Replacements in an antibody Fv against an L7Ae family protein

The target is a ribosomal L7Ae/L30e/S12e/Gadd45 family protein from Bacillota: MNDSLLPSIGLARKAGKLILGFDAVSTACKNGTAALVLLSEDLSPKSRKEIVRIAQQYEIRWFDAPFQMGDIDRLLHKRAGILAVSDEGFVRMFLKHLPAHEKEDQTI

The starting Fv has these heavy (HC) and light (LC) variable domains: VH: QVQLQESGPGLVKPSETLSLTCSISGVSIRRLESSWIRQSPGKGLEWIGYINGLGTTNYNPSLKSRLTISVDTSKNQFSLKITSVTAADTAVYYCASGLRSNIDAYEYWGQGTPVTVSS VL: EIVLTQSPATLSVSPGGRASLSCRASQSVRDILSWYQQKPGQAPRLVIYGASSRATDISPRFSGSRSGTDFNLTISRMQSGDFAVYFCQQGLDLPLTFGQGTKLEIK

Predicted starting complex, target first:
Amino acid sequence: MNDSLLPSIGLARKAGKLILGFDAVSTACKNGTAALVLLSEDLSPKSRKEIVRIAQQYEIRWFDAPFQMGDIDRLLHKRAGILAVSDEGFVRMFLKHLPAHEKEDQTI
Amino acid sequence: QVQLQESGPGLVKPSETLSLTCSISGVSIRRLESSWIRQSPGKGLEWIGYINGLGTTNYNPSLKSRLTISVDTSKNQFSLKITSVTAADTAVYYCASGLRSNIDAYEYWGQGTPVTVSS
Amino acid sequence: EIVLTQSPATLSVSPGGRASLSCRASQSVRDILSWYQQKPGQAPRLVIYGASSRATDISPRFSGSRSGTDFNLTISRMQSGDFAVYFCQQGLDLPLTFGQGTKLEIK
């Protein structure tokens, strides 16, 4: 039985596989550490545009995900709208809870 | 061109350790999810486990207690060890990799190396 | 663990014919299902990924489809090089699993 998205994010944090914030996630995309990027619903359009550009440039899969920055603050005691994971096990766990349209903005 | 090639002994005695290496060329292992997969006569394909370029592993629970998968990014290689082998471990062993951007499938495969466990 | 059940076990098709191979997942794998072709003495070769996307250099005669947990591989205008064993694989849930295979043979 797979967890819902927010508990799965918490598990990724506990496992040391969660990356938070624009600068850390941007760096992780550029150096190949990031396997997946998640963006909050309330992320500013400017920040969203810039992180999506970086993820696309380095061929990192990304999603708009059903959470708010406030959810992350409550869960992790850190406010963040841009997250990444460094482990394909968590990618698989998150994909169980994410929308099915990621292929339109991403390449294989 | 991306190429994967398995190497290691083809014969292993029962109770000993099976040890294989996969060498990758044409792409950095840092960009890959890399797996060991085995196939025995009359059986299908069995996923053994994967490793990424950061050294993070996930193992098939059926084998987990006997498995070690390791990566050496400087050599662009990853390896498999299975301890305490039995005849049930006799199979053709493949290394296979896919881009981390596409976890749907393994696009790159080695040719496969037969391993026999025999006394 | 997700079980992939392929049918039929063996399918006989005349050259130039059309083959349809089935793979059923025991629970949802979304679109994260791939098909591989394997000829004797060779490694599997990726044919379809993401349920319906063709891999690099794969003929448009190969197509994949999904209806819920049921997946199909269709091969049109069968050529001699298409006769092989075909496996489906799900990539969503660990442990990753393969179907038992369908042997596609000349009629």

Numbering runs sequentially along each chain. Binder residues carry HC or LC, and unprefixed residues are the target's. The site includes a stretch around G32, a loop bearing E59 and R61, and a segment running from S86 and the acidic D87 and E88 into a helix displaying R92, L95 and K96. Each effect reported here rests on computing a structure and assessing its interface; neither structures nor outcomes are measured.

1. What does HC Y50R/Y106M do to the starting design? Prediction: the modelled interface deteriorates sharply. HC Y50, in CDR-H2, lies against E88 and hydrogen-bonds to D87 and the G89 backbone, while HC Y106 only grazes R92. Arginine might seem suited to those acids, but the variant has no reliable placement, so its contacts cannot be read.

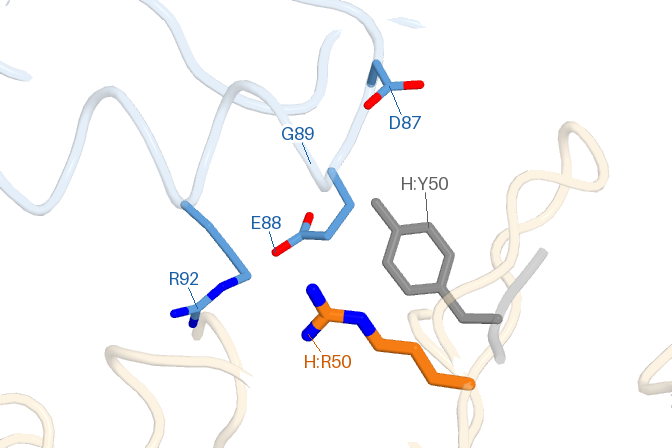
HC Y50R beside target D87, E88, G89 and R92, with the old side chain gray, the new one orange and target residues blue. Each close-up shows one of several predicted models, with close polar atoms joined by dashes; the description keeps to bonds found in a majority of the models.

2. What about HC T56H, also in CDR-H2? Prediction: affinity rises. Threonine hydrogen-bonds to K17 and touches D87; histidine lies against K17, S86 and D87 and bonds to the S86 backbone. Its broader polar ring probably covers this patch better, although HC Y50 loses its bond to D87. This becomes the best design so far.

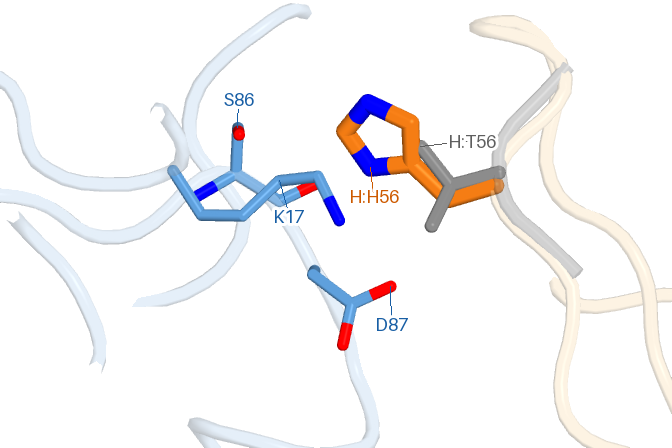
HC T56H beside target K17, S86 and D87.

3. How does HC H56T with LC D93E compare? Prediction: this variant binds more weakly than the best design so far. Threonine regains the K17 hydrogen bond but gives up S86, consistent with variant 2. In CDR-L3, the longer glutamate keeps the salt bridge to K96 but no longer packs against it, so both replacements may contribute.

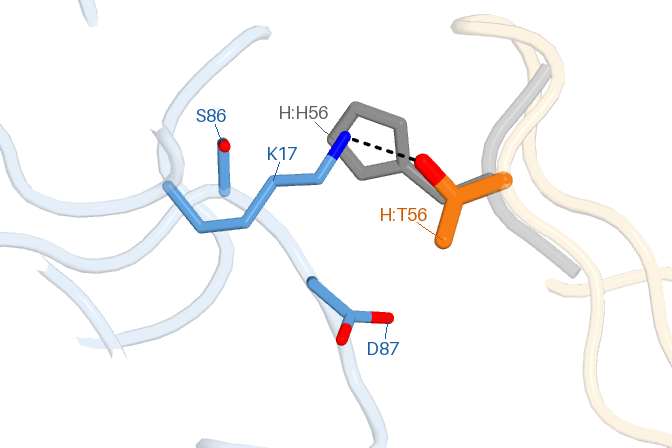
HC H56T beside target K17, S86 and D87.

4. What follows from HC R30N/H56S/S101G? Prediction: the modelled interface deteriorates. HC 30 in CDR-H1 and HC 101 in CDR-H3 only brush the target, before and after. The clearest change is at HC 56, where little serine bonds to K17 but loses the ring's packing.

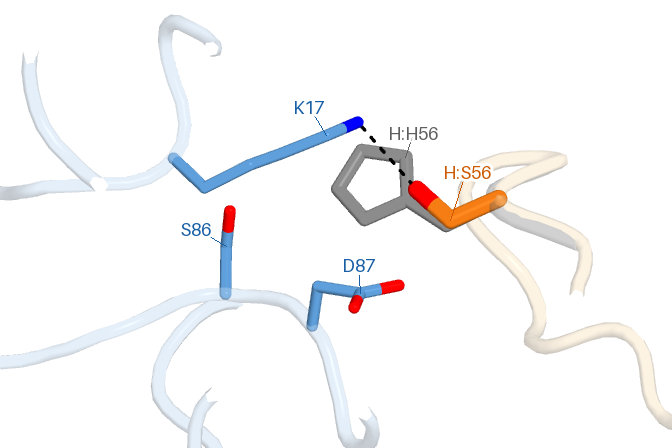
HC H56S beside target K17, S86 and D87.

5. And HC R31F/S101G? Prediction: affinity falls steeply. In CDR-H1, phenylalanine trades a salt bridge with E59 for contact with N31 and G32, while the glycine makes only glancing contacts. LC D93 and LC L96 also lose packing on the helix, suggesting that the disturbance spreads.

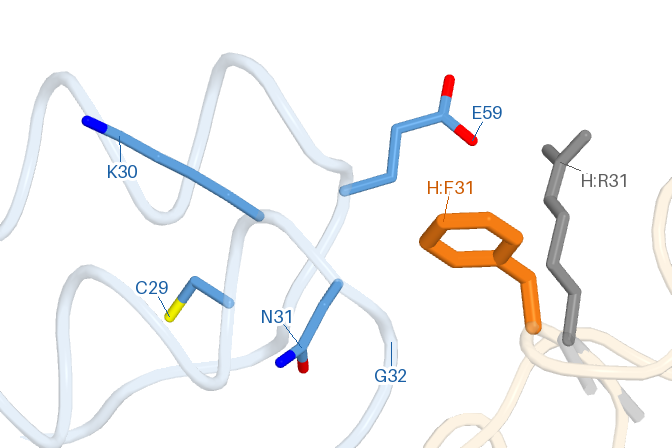
HC R31F beside target C29, K30, N31, G32 and E59.

6. What happens with HC R30N/S101G? Prediction: affinity is essentially unchanged, and the pair is not adopted. HC N30 stays peripheral, and HC G101 gains a backbone hydrogen bond to R61, while two LC contacts disappear. Only HC H56S separates this from variant 4, which implicates the serine there.

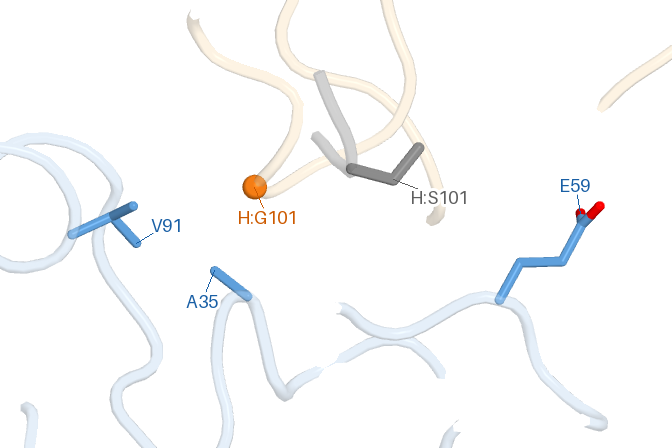
HC S101G beside target A35, E59 and V91.

7. What does HC R31F do alone? Prediction: the Fv binds more weakly. The E59 salt bridge goes, and the ring finds no lasting partner. In this background, a charge pair appears to be surrendered for nothing.

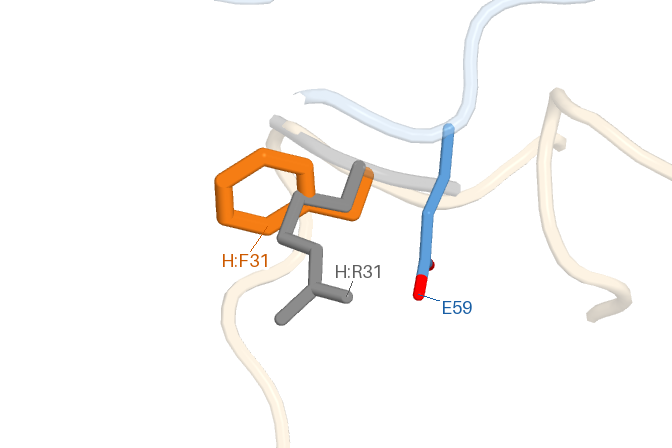
HC R31F beside target E59.

8. How does HC L54Y fare with LC G50T/L94V? Prediction: the modelled interface deteriorates greatly. In CDR-H2, tyrosine keeps leucine's contact with T33 and adds bonds to the N31 and G32 backbones, but HC R100 loses its T33 bond. The shorter LC V94 hardly reaches R92, and LC T50 has no stable contact. New hydrogen bonds evidently need not mean a net gain.

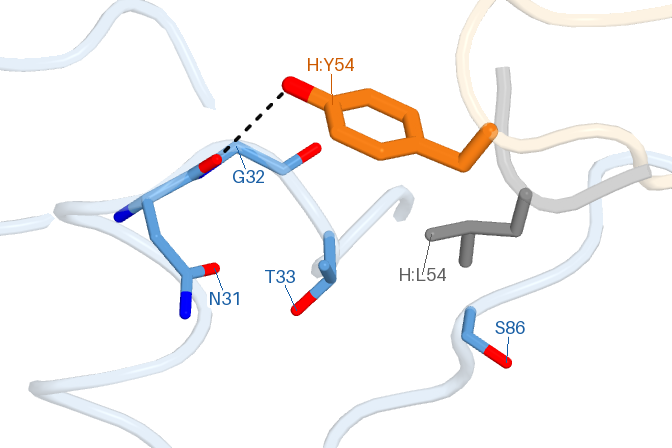
HC L54Y beside target N31, G32, T33 and S86.

9. What comes of HC E33H/H56T/N58Y? Prediction: affinity drops a long way. HC E33, in CDR-H1, sits against the like-charged E88 but forms a salt bridge with R92; histidine loses the bridge and scarcely meets E88. HC T56 keeps just a K17 bond. HC Y58 gains a D87 bond and packing on D87 and G89, apparently too little to compensate.

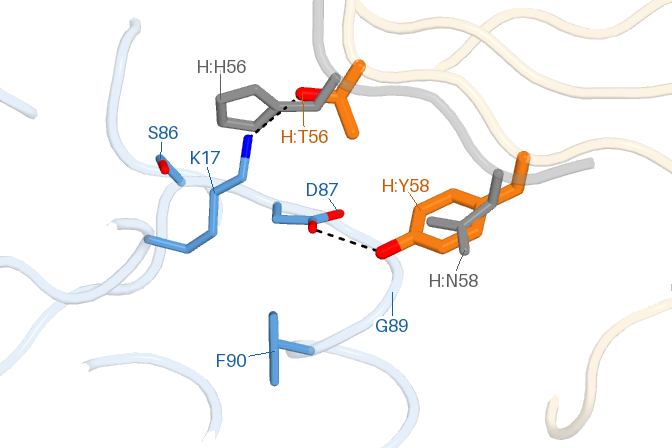
HC H56T/N58Y beside target K17, S86, D87, G89 and F90.

10. What would you expect of HC N52H/H56W/I103E? Prediction: much weaker binding. No dependable arrangement emerges. HC N52 had bonded to S86 and E88, and HC I103 had rested on R92 and L95. Crowding from two larger CDR-H2 residues, or a charge beside the nonpolar L95, could be responsible.

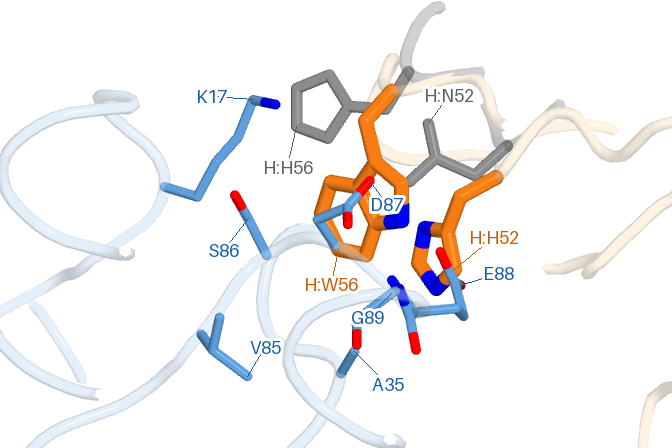
HC N52H/H56W, overlaid on the earlier design's pose, beside target K17, S86, D87 and E88.

11. What about HC R30S/H56T? Prediction: the modelled interface deteriorates markedly. Threonine again forfeits S86, and HC R100 loses its packing on A35. HC 30 remains marginal as serine, so the contacts do not fully explain the size of the loss.

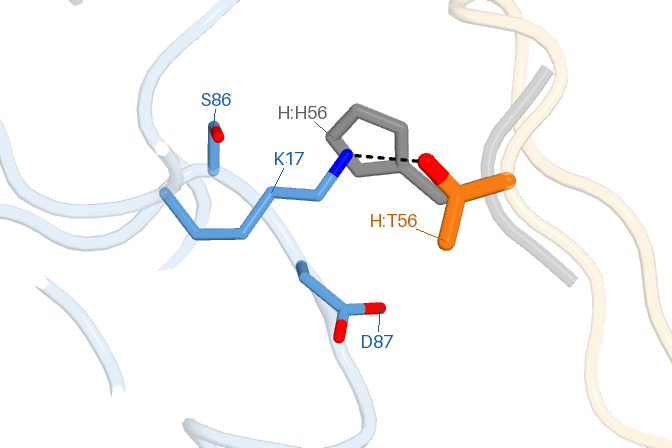
HC H56T beside target K17, S86 and D87.

12. Where does HC E33Y/R100T lead? Prediction: affinity falls sharply. HC R100, in CDR-H3, bonds to the backbones of G32, T33 and S86, touches A35 and pairs with E88; short, neutral threonine keeps none of these firmly. HC Y33 lies against E88 but lacks the R92 salt bridge. Losing the arginine's network is a plausible cause, though it is not tested alone.

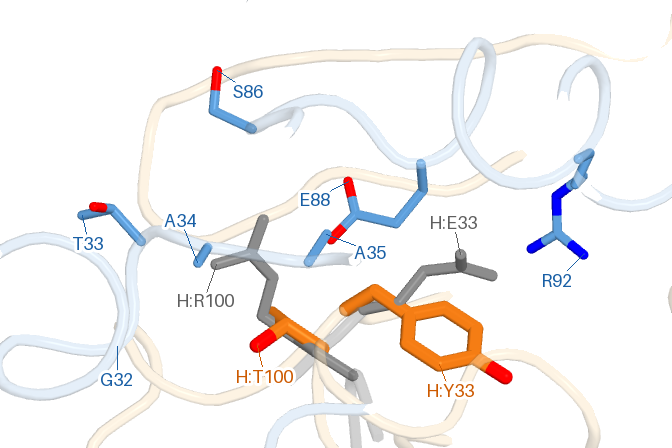
HC E33Y/R100T beside target G32, T33, A35, S86, E88 and R92.

13. What is the effect of HC R31F/E33L/S101G? Prediction: the variant binds more tightly. HC F31 now nestles against K30, N31, G32 and Y58, HC G101 bonds through its backbone to R61, and HC L33 packs against E88. R92 loses its bridge to HC 33 but gains a bond from HC Y50. Only HC E33L distinguishes this from variant 5, so leucine makes the difference in this background, perhaps by relieving repulsion while preserving the fit. All three replacements enter the best design so far.

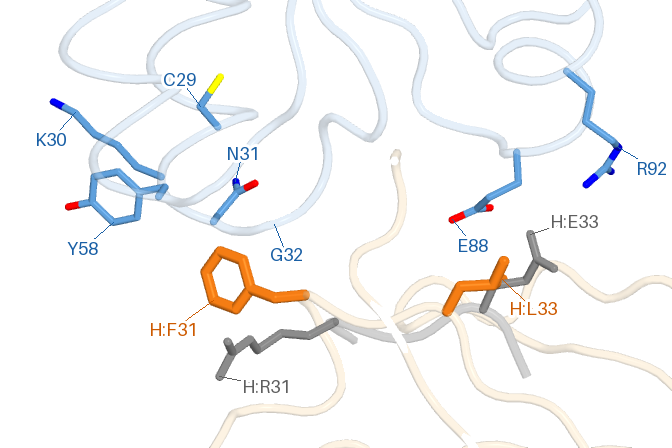
HC R31F/E33L beside target K30, N31, G32, Y58, E88 and R92.

14. How does HC Y50R/N52D/H56F turn out? Prediction: the modelled interface deteriorates severely. The variant cannot be placed with confidence. The original side chains hydrogen-bond to R92, E88, and K17 and D87, respectively. Aspartate might repel E88, arginine might repel R92, and phenylalanine lacks histidine's bonding nitrogens.

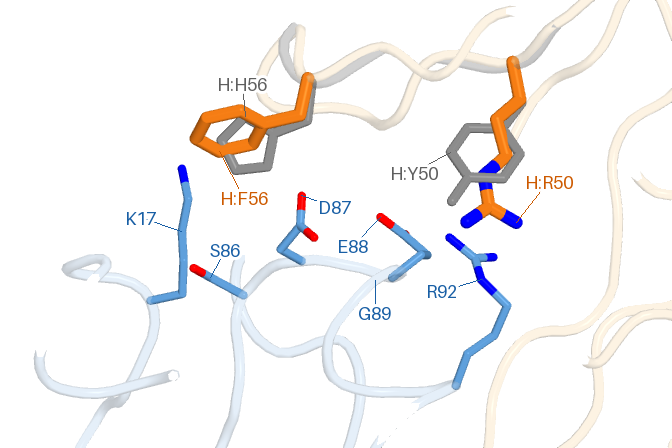
HC Y50R/H56F, overlaid on the earlier design's pose, beside target K17, S86, D87, E88 and R92.

15. What happens on introducing HC R30N/I103P? Prediction: affinity rises. HC 30 loses a bond to the N31 backbone. Proline keeps isoleucine's contacts with R92 and L95, though not V91, and LC I32 gains packing on L95. Proline may steady CDR-H3, but neither replacement is isolated. Both are carried forward.

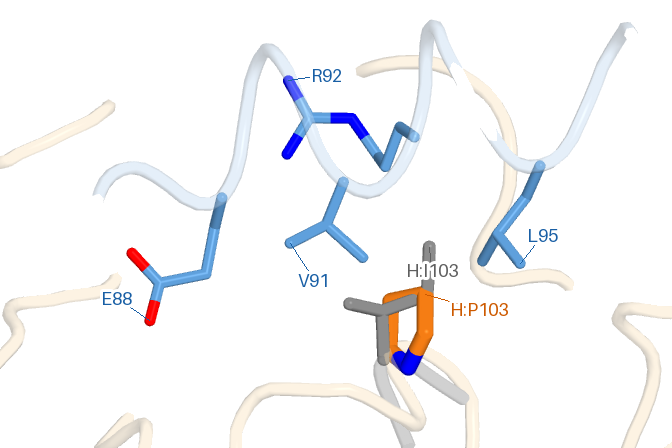
HC I103P beside target E88, V91, R92 and L95.

16. And HC L33F with LC Y49Q? Prediction: binding is far weaker. Phenylalanine reaches R92 as well as E88, but the framework glutamine loses tyrosine's packing and backbone bond at I108, and LC I32 leaves L95. Either extra bulk at HC 33 or the missing LC ring could be costly.

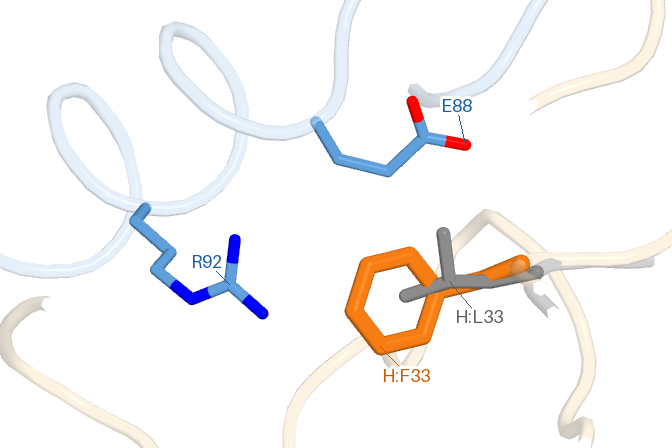
HC L33F beside target E88 and R92.

17. What does HC N30D/L33V/L99V do? Prediction: affinity falls substantially. HC D30 stays peripheral and HC V33 still touches E88, but HC V99, in CDR-H3, loses leucine's contacts with E59 and I108. HC F31, HC R100 and HC P103 also shed packing, despite a new salt bridge from HC D104 to R92. The shorter side chains may support the loops less well.

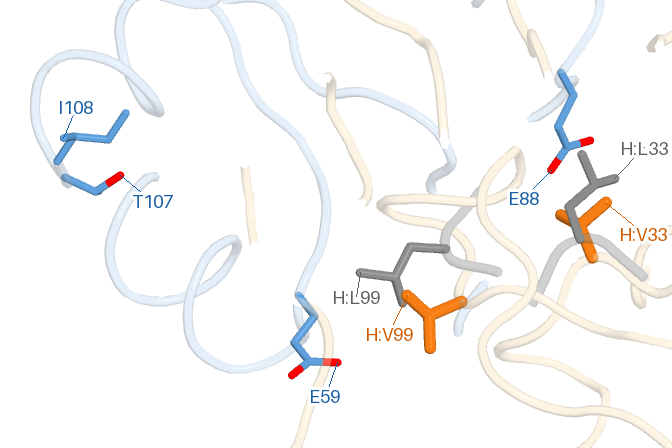
HC L33V/L99V beside target E59, E88, T107 and I108.

The overall best is variant 15, carrying HC R30N/R31F/E33L/T56H/S101G/I103P and predicted to bind much more tightly than the start: VH: QVQLQESGPGLVKPSETLSLTCSISGVSINFLLSSWIRQSPGKGLEWIGYINGLGHTNYNPSLKSRLTISVDTSKNQFSLKITSVTAADTAVYYCASGLRGNPDAYEYWGQGTPVTVSS VL: EIVLTQSPATLSVSPGGRASLSCRASQSVRDILSWYQQKPGQAPRLVIYGASSRATDISPRFSGSRSGTDFNLTISRMQSGDFAVYFCQQGLDLPLTFGQGTKLEIK

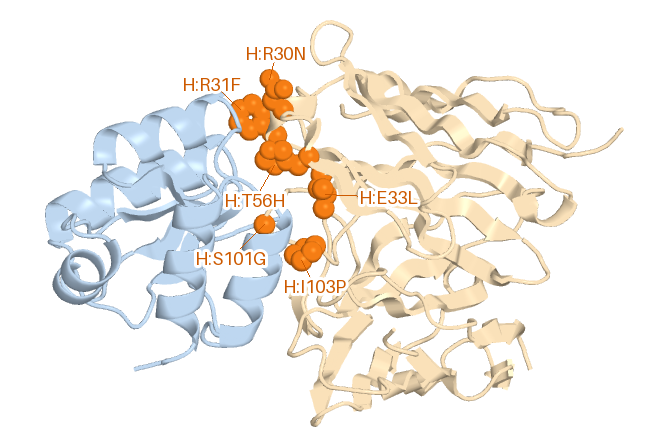
The final complex, with the target pale blue, the binder pale orange and side chains that differ from the start as orange spheres.

What does this target want? Around E88, the predictions favor a long cation at HC 100 that also bonds to the target backbone, asparagine at HC 52, tyrosine at HC 50 reaching R92, and leucine at HC 33. Histidine at HC 56 suits the K17 and D87 patch, the clearest gain from a single replacement. Phenylalanine at HC 31 is favored only alongside HC L33 and HC G101, whose backbone bonds to R61.

Along the helix, the favored design sets nonpolar HC P103, LC I32 and LC L94 against R92 and L95, with LC D93 pairing with K96 and LC R30 bonding to the backbone. HC L99 and LC Y49 cover I108. Many of these preferences rest on combined replacements, but the predictions argue against small residues at HC 56, arginine at HC 50, rings or valine at HC 33, and shortening HC 99 or HC 100.